Side-chain recognition between a nanobody and a YlbF family regulator

The starting design was a 123-residue nanobody that set its antigen-binding loops against a helical surface of its target, a YlbF family regulator from Planctomycetota. All structures and outcomes described here were predicted by a structural model and, though plausible, remain unverified by measurement.

Target sequence: MEDIIADARALGKKIAANPRTKSFMAAARAVAEDRDAQNILKAYQDQVMAIRQLEATGKPIEPSEKRKLVDCEAAVAGNGKLKEMMKAQADYLEMMHHINNAIDEASQSGAS

Starting binder sequence: EVQLLESGGGEVQPGGSLRLSCAASGFTFEIHTMSWYRQAPGKQREWVSTITVSGSTDYAESVKGRFTISRDNAKNTLYLQMSSLRAEDTAVYYCAKRLYLFDRGGSEGPDYWGQGTLVTVKP

Here is the predicted structure of the unmutated complex.
């Protein structure tokens, strides 16, 4: 057990040092420190929540709700810090997906 | 409203090539991760390829090395360049996206689909 945990910590350190992790953390910090970026992100999250709640109740999404979502997305796209955070997050999550797949494949191969 | 319109499907000989296009509207295309799925007759839809907002790409093992996903944000268009086509590639191909920008969606599939474009690889 402790050798597996030690390897997991070593992997965690390599992930933290990777440029994708560093870029994502830096971009997320830039958003957290920018009030305009935070307000745009909150408005977008609130609108997505509203749409998901309508879907959960089986109600159709009205044209005004779709238009509001498009406006929120345009605001995100127009904010440089949010755009950079989205790009960095996508790259980071792709790396994590590959890492998880590699772990799964190695575990399955060892078990067979 | 979100609209995804696929085109470029058709009949092709084995080993041939096709380029699929997906014209997107009703959302801010450049900030969305986009995907291709396909559905062969009598089978479930399966994931083919994904391109992220940063341009990073990923492929199903069955198409890796033969298919290339790309995007043109200025034209709001997603592409799938298919080469070395095989009979098992015969399917309706769908352009797809999710509603939420930041969610990885591990168990979540796409929220929006196009109507699809048929690709037939002749025997």

In CDR1, the binder's T28, I31 and H32 gathered around target E73. In CDR2, V53 lay against target M86 and K87, while S54 and S56 hydrogen-bonded to target D91. CDR3 residues L99 to F102 covered a largely nonpolar patch that included target L41, Y44, V48, M85 and M86. Each variant was made from, and compared with, the best design so far, called the baseline.

The substitution S54R replaced a CDR2 serine that rested on target K87 and hydrogen-bonded to D91. The prediction was that it may render the binder less potent than the baseline. No reliable pose emerged, so its contacts were unknown. Arginine may have been too long for the site, or unwelcome beside the positive K87.

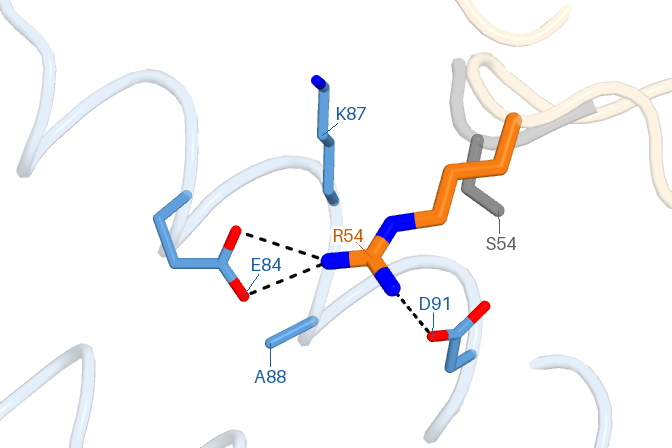
S54R is shown with the old side chain in gray, the new one in orange, and target E84, K87, A88 and D91 in blue. Only one of the repeated predictions is pictured each time, with dashes for its possible hydrogen bonds; a bond that most other predictions lack is treated as absent in the text.

S54R+S56N combined that arginine with a change to the other serine bonded to target D91. In silico, the pair lowered affinity for the target. The binder again could not be placed with confidence, and asparagine at position 56 apparently did not make up for the arginine.

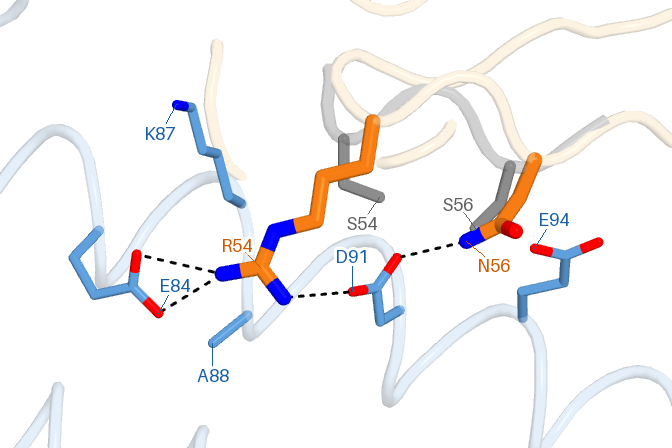
S54R+S56N is shown with target E84, K87, A88, D91 and E94.

Y100M exchanged a CDR3 tyrosine that lay against target Y44 and V48. Under this substitution, predicted affinity went down. There was no dependable structure to inspect, but a flexible methionine plausibly covered this surface less well than a flat aromatic ring.

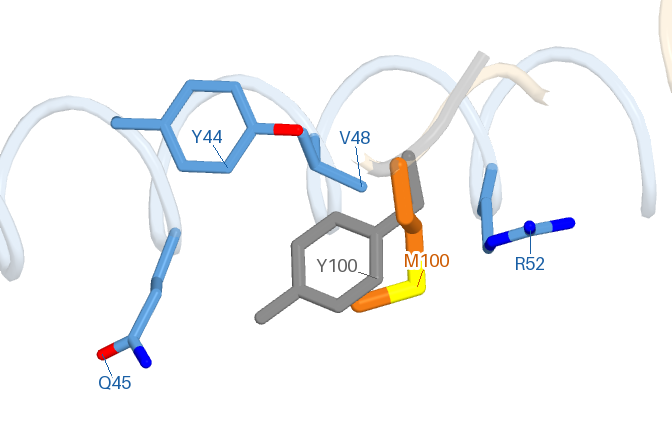
Y100M is shown with target Y44, Q45, V48 and R52.

T28V altered a CDR1 threonine that touched target E73 and hydrogen-bonded to it through the backbone. Carrying T28V, the binder formed a modelled interaction far stronger than that of the starting design, and this variant became the baseline. Valine kept the contacts with E73 and also reached target A74. It has nearly the shape of threonine, with a methyl in place of the hydroxyl, which probably suited the nonpolar alanine and cost less to remove from water.

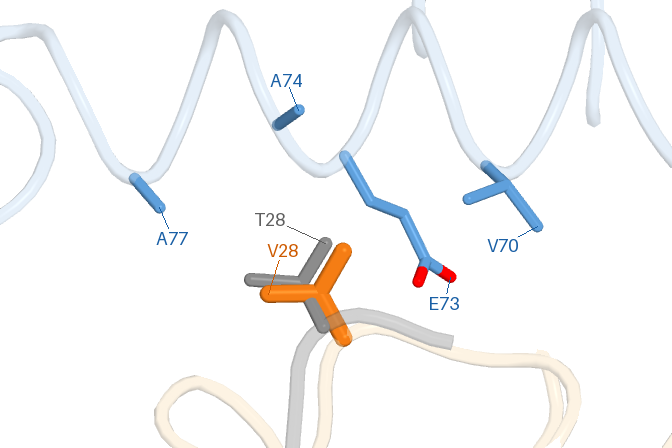
T28V is shown with target V70, E73, A74 and A77.

S56R+L99V changed CDR2 and CDR3 together. In the new baseline, S56 hydrogen-bonded to target D91 and E94, while L99 touched target V48 and R52 and made a backbone hydrogen bond to Y44. Relative to that baseline, the pair seemed in the model to disfavor complex formation. R56 formed a salt bridge with D91 but approached the like charge of target R20, and V99 kept only the backbone bond. Either repulsion or lost packing could have been responsible.

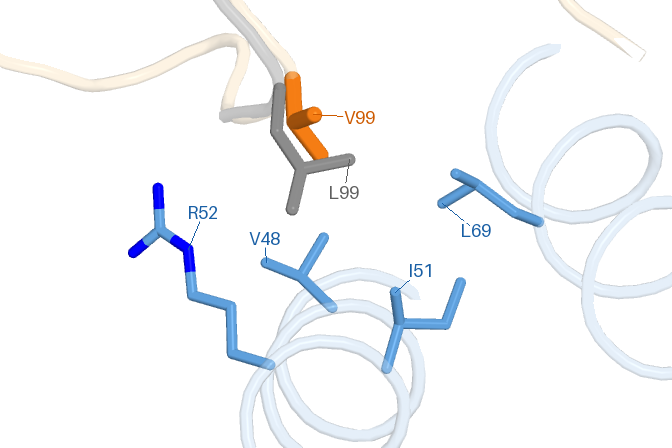
L99V is shown with target V48, I51, R52 and L69.

H32Y+L99Q replaced the same leucine along with a CDR1 histidine that touched and hydrogen-bonded to target E73. With both applied, predicted binding was roughly maintained, and the baseline was kept. Y32 reproduced the histidine's contacts, while Q99 traded the leucine's for a hydrogen bond to target E55. Nearby, binder Y100 shifted from target Y44 and Q45 toward R52, with which binder D103 gained a salt bridge. The gains and losses may have cancelled.

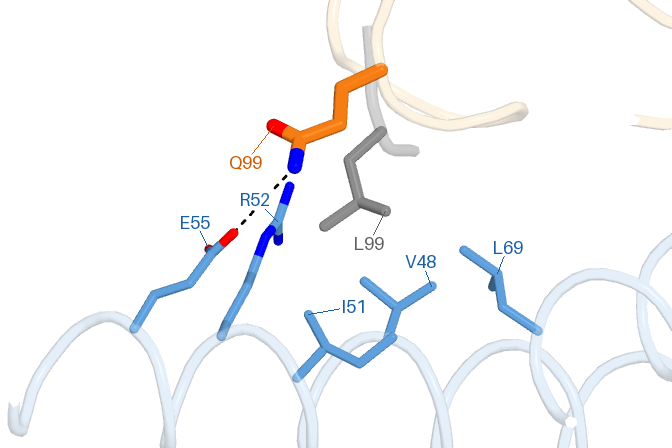
L99Q is shown with target V48, I51, R52, E55 and L69.

V53I lengthened a CDR2 valine that, in this baseline, touched only target M86. The model suggested that it may render the binder more potent, and it was carried forward with T28V. Isoleucine lay against both M86 and K87 of the target, its extra carbon probably filling space beside the hydrocarbon stem of the lysine.

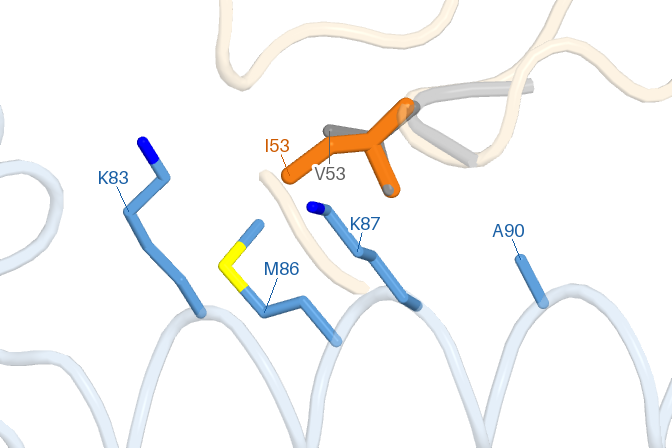
V53I is shown with target K83, M86, K87 and A90.

F102A removed the CDR3 ring seated among target L41, Y44, M85 and M86. In silico, it lowered affinity greatly. Alanine only grazed target Q89 and L93, and the bonds from binder E1 to target K66 and from binder Y100 to target Q45 were lost. A methyl group presumably left the hydrophobic pocket unfilled.

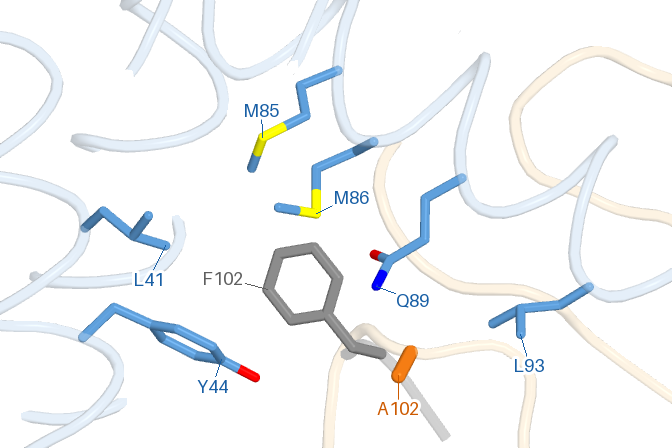
F102A is shown with target L41, Y44, M85, M86, Q89 and L93.

L99D+Y100L changed adjacent CDR3 residues. The leucine now touched target V48, and the tyrosine lay on target Y44 and V48 while hydrogen-bonding to Q45. Under the pair, computed affinity fell. The binder adopted a different pose, with D99 bonded to target Q89 and L100 against target F24 and M85. The original residues may have helped to position the loop, though the effects of the substitutions could not be separated.

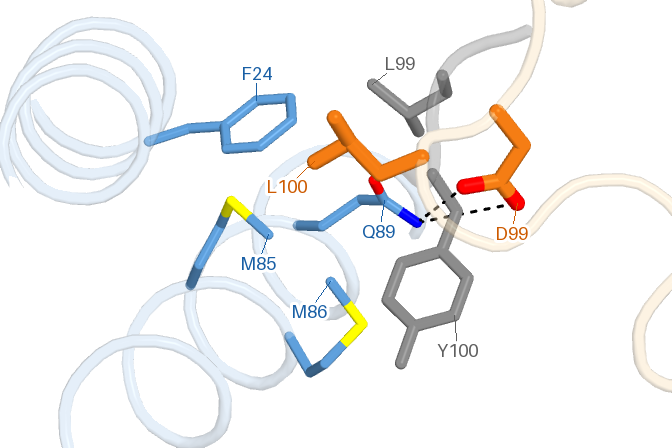
L99D+Y100L is shown with target F24, M85, M86 and Q89, the old binder laid onto the new pose.

V28H replaced the CDR1 valine lying against target E73 and A74. With histidine there, the binder formed a predicted interaction far weaker than the baseline's. H28 still touched A74 but lost its packing and backbone bond with E73, and the salt bridges from binder E1 and E30 to target K66 and K83 disappeared. The larger, polar ring probably displaced the loop.

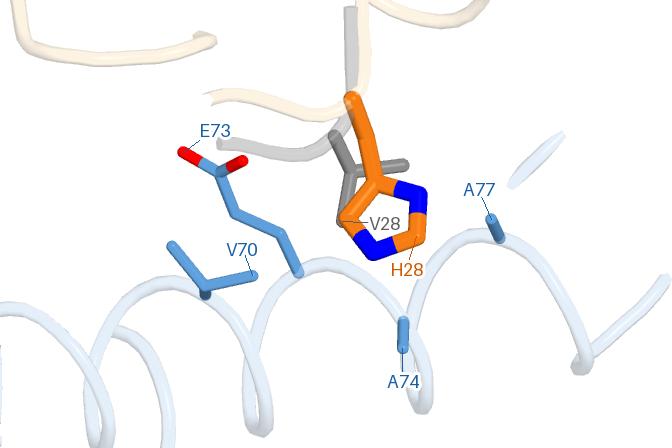
V28H is shown with target V70, E73, A74 and A77.

I31F put an aromatic ring in place of the CDR1 isoleucine nestled against target E73, V76 and A77. Relative to the baseline, it appeared to disfavor complex formation strongly in the model. No trustworthy pose was obtained, so crowding against the helix was only a possible explanation.

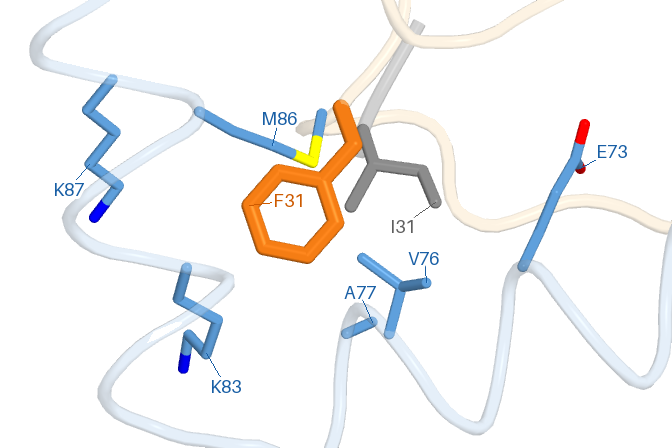
I31F is shown with target E73, V76, A77, K83, M86 and K87.

Y100P replaced the CDR3 tyrosine that contacted target Y44, Q45 and V48. With proline in place, binding was expected to be greatly reduced. P100 touched only Y44. Its neighbor, binder L101, lost its backbone bond to Y44 and moved from target Y44 and M86 to Q89 and L93. Proline restricts the backbone, so it likely distorted the loop as well as removing the aromatic surface.

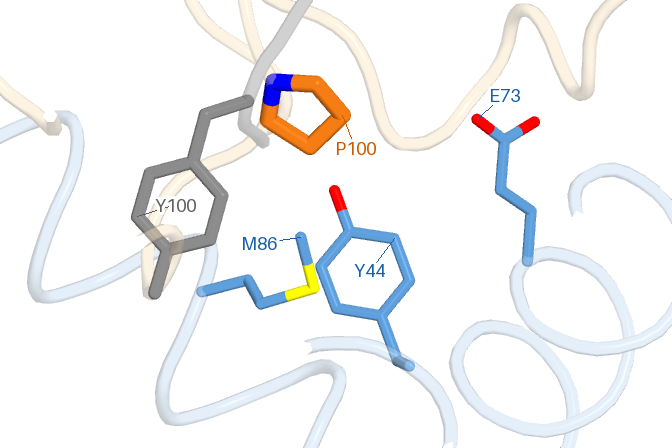
Y100P is shown with target Y44, E73 and M86, the old binder laid onto the new pose.

I53E introduced a charge where the CDR2 isoleucine met target M86 and K87. According to the model, it may render the binder far less potent than the baseline. Glutamate kept those contacts and hydrogen-bonded to the K87 backbone, but binder S54 lost its bond to target D91, and binder E30 its salt bridge to target K83. Partly burying a carboxylate probably cost more than the new bond returned.

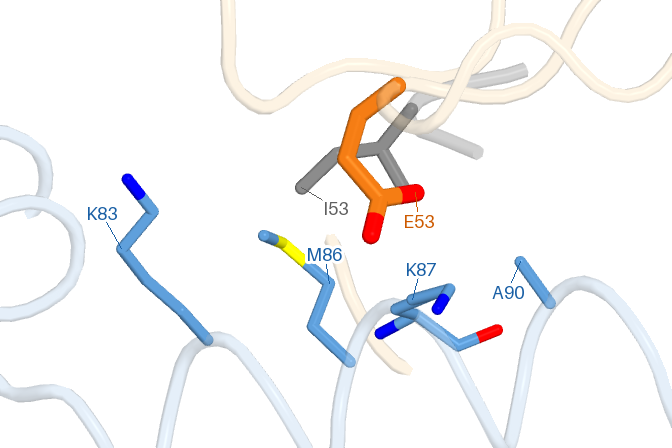
I53E is shown with target K83, M86, K87 and A90.

H32R+L99E replaced the histidine bonded to target E73 and the leucine on target V48. In silico, the pair reduced affinity. R32 formed a salt bridge with E73, whereas E99 left V48 and sat near the like charge of target E55. Binder I31 and Y100 also lost touch with target V76 and Y44, respectively. Repulsion at position 99 was a plausible cause, although the arginine may have contributed.

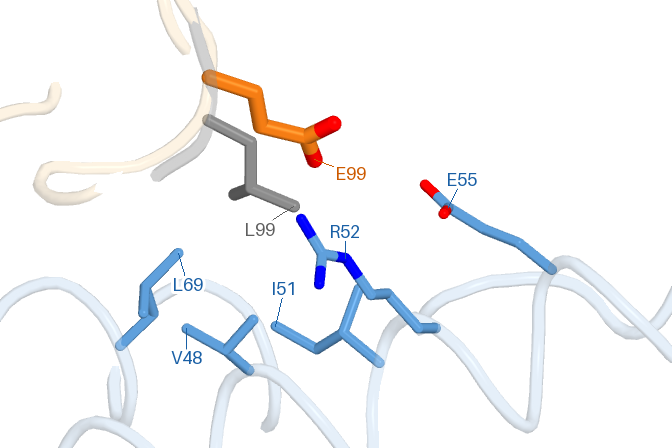
L99E is shown with target V48, I51, R52, E55 and L69.

G26Y+F102H changed a CDR1 glycine that just brushed target V70 and the phenylalanine among target L41, Y44, M85 and M86. Under these substitutions, predicted affinity dropped sharply. Y26 still scarcely reached V70, while H102 left the pocket for target Q89, and binder Y100 lost its hold on target Y44 and Q45. The resemblance to F102A pointed to the smaller, more polar histidine, though it was not tried alone.

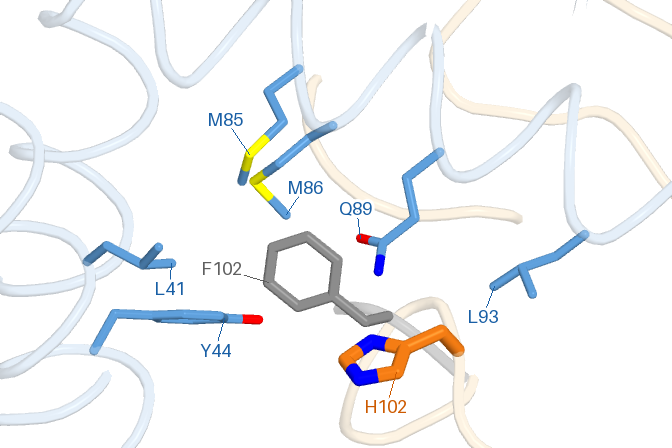
F102H is shown with target L41, Y44, M85, M86, Q89 and L93.

V28K+L101H replaced the valine on target E73 and A74 and a CDR3 leucine that lay against target Y44 and M86, its backbone bonded to Y44. Carrying both, the binder formed a far weaker computed interaction than the baseline did. The pose was too uncertain to assign contacts. Each substitution put a polar side chain at a site of nonpolar packing, and either could have accounted for the loss.

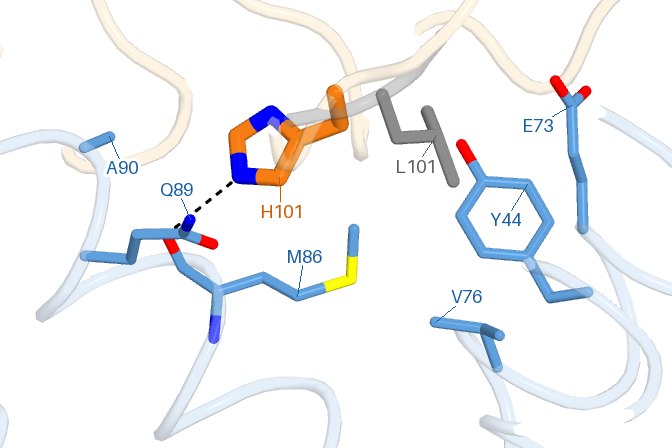
L101H is shown with target Y44, E73, V76, M86, Q89 and A90.

D58N+L99F altered a CDR2 aspartate in glancing contact with target H97 and the leucine on target V48. Relative to the baseline, the pair was predicted to favor complex formation, and both substitutions were kept. N58 only skimmed target E94 and H98, whereas F99 spread across target V48, I51, R52 and L69. The broader packing was the likelier source of the gain, but removing a negative charge near E94 may also have helped, and neither change was tried alone.

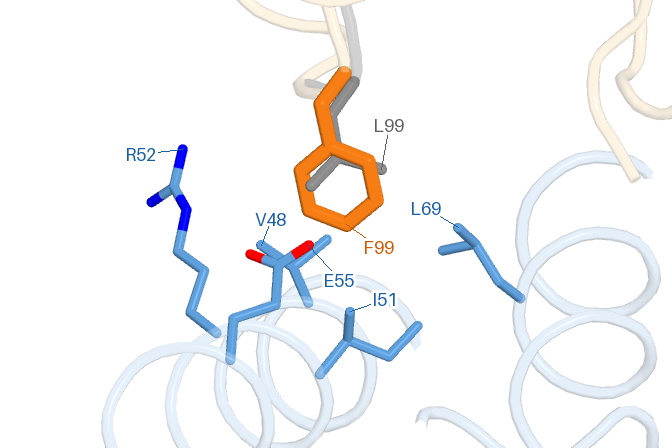
L99F is shown with target V48, I51, R52, E55 and L69.

The best design overall was therefore T28V+V53I+D58N+L99F. It was predicted to bind far better than the starting design, and its interface was modelled with confidence.

Final binder sequence: EVQLLESGGGEVQPGGSLRLSCAASGFVFEIHTMSWYRQAPGKQREWVSTITISGSTNYAESVKGRFTISRDNAKNTLYLQMSSLRAEDTAVYYCAKRFYLFDRGGSEGPDYWGQGTLVTVKP

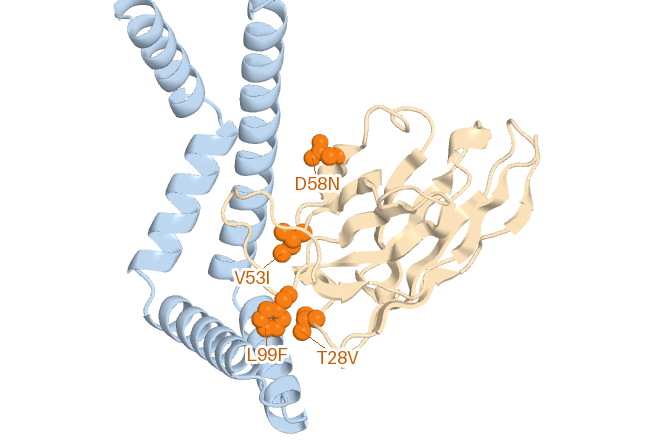
The whole final complex is shown with the target in pale blue, the binder in pale orange, and the side chains that differ from the start as orange spheres.

The predictions favored a binder that covered the target's nonpolar patch with large hydrophobic CDR3 side chains: phenylalanine at 102 among target L41, Y44, M85 and M86, and tyrosine at 100 over target Y44 and V48. Paired substitutions also supported leucine at 101 and phenylalanine at 99, although glutamine at 99 was tolerated alongside tyrosine at 32. In the other loops they favored branched aliphatic residues, with valine at 28 against target A74, isoleucine at 31 against target V76 and A77, and isoleucine at 53 against target M86 and K87. Around this packing, the best design kept hydrogen bonds from H32 and the backbone of V28 to target E73, hydrogen bonds from the small serines at 54 and 56 to target D91, and salt bridges from E1 and E30 to target K66 and K83.

The predictions disfavored bulky rings at binder positions 28 and 31, an acid at 53, arginine at 54, and loss of the tyrosine at 100 or the phenylalanine at 102. Variants with an acid at 99 also fared worse, though each carried a second change. New salt bridges to target E73 or D91 did not ensure a gain, and every predicted improvement included a nonpolar side chain that extended its packing on the target.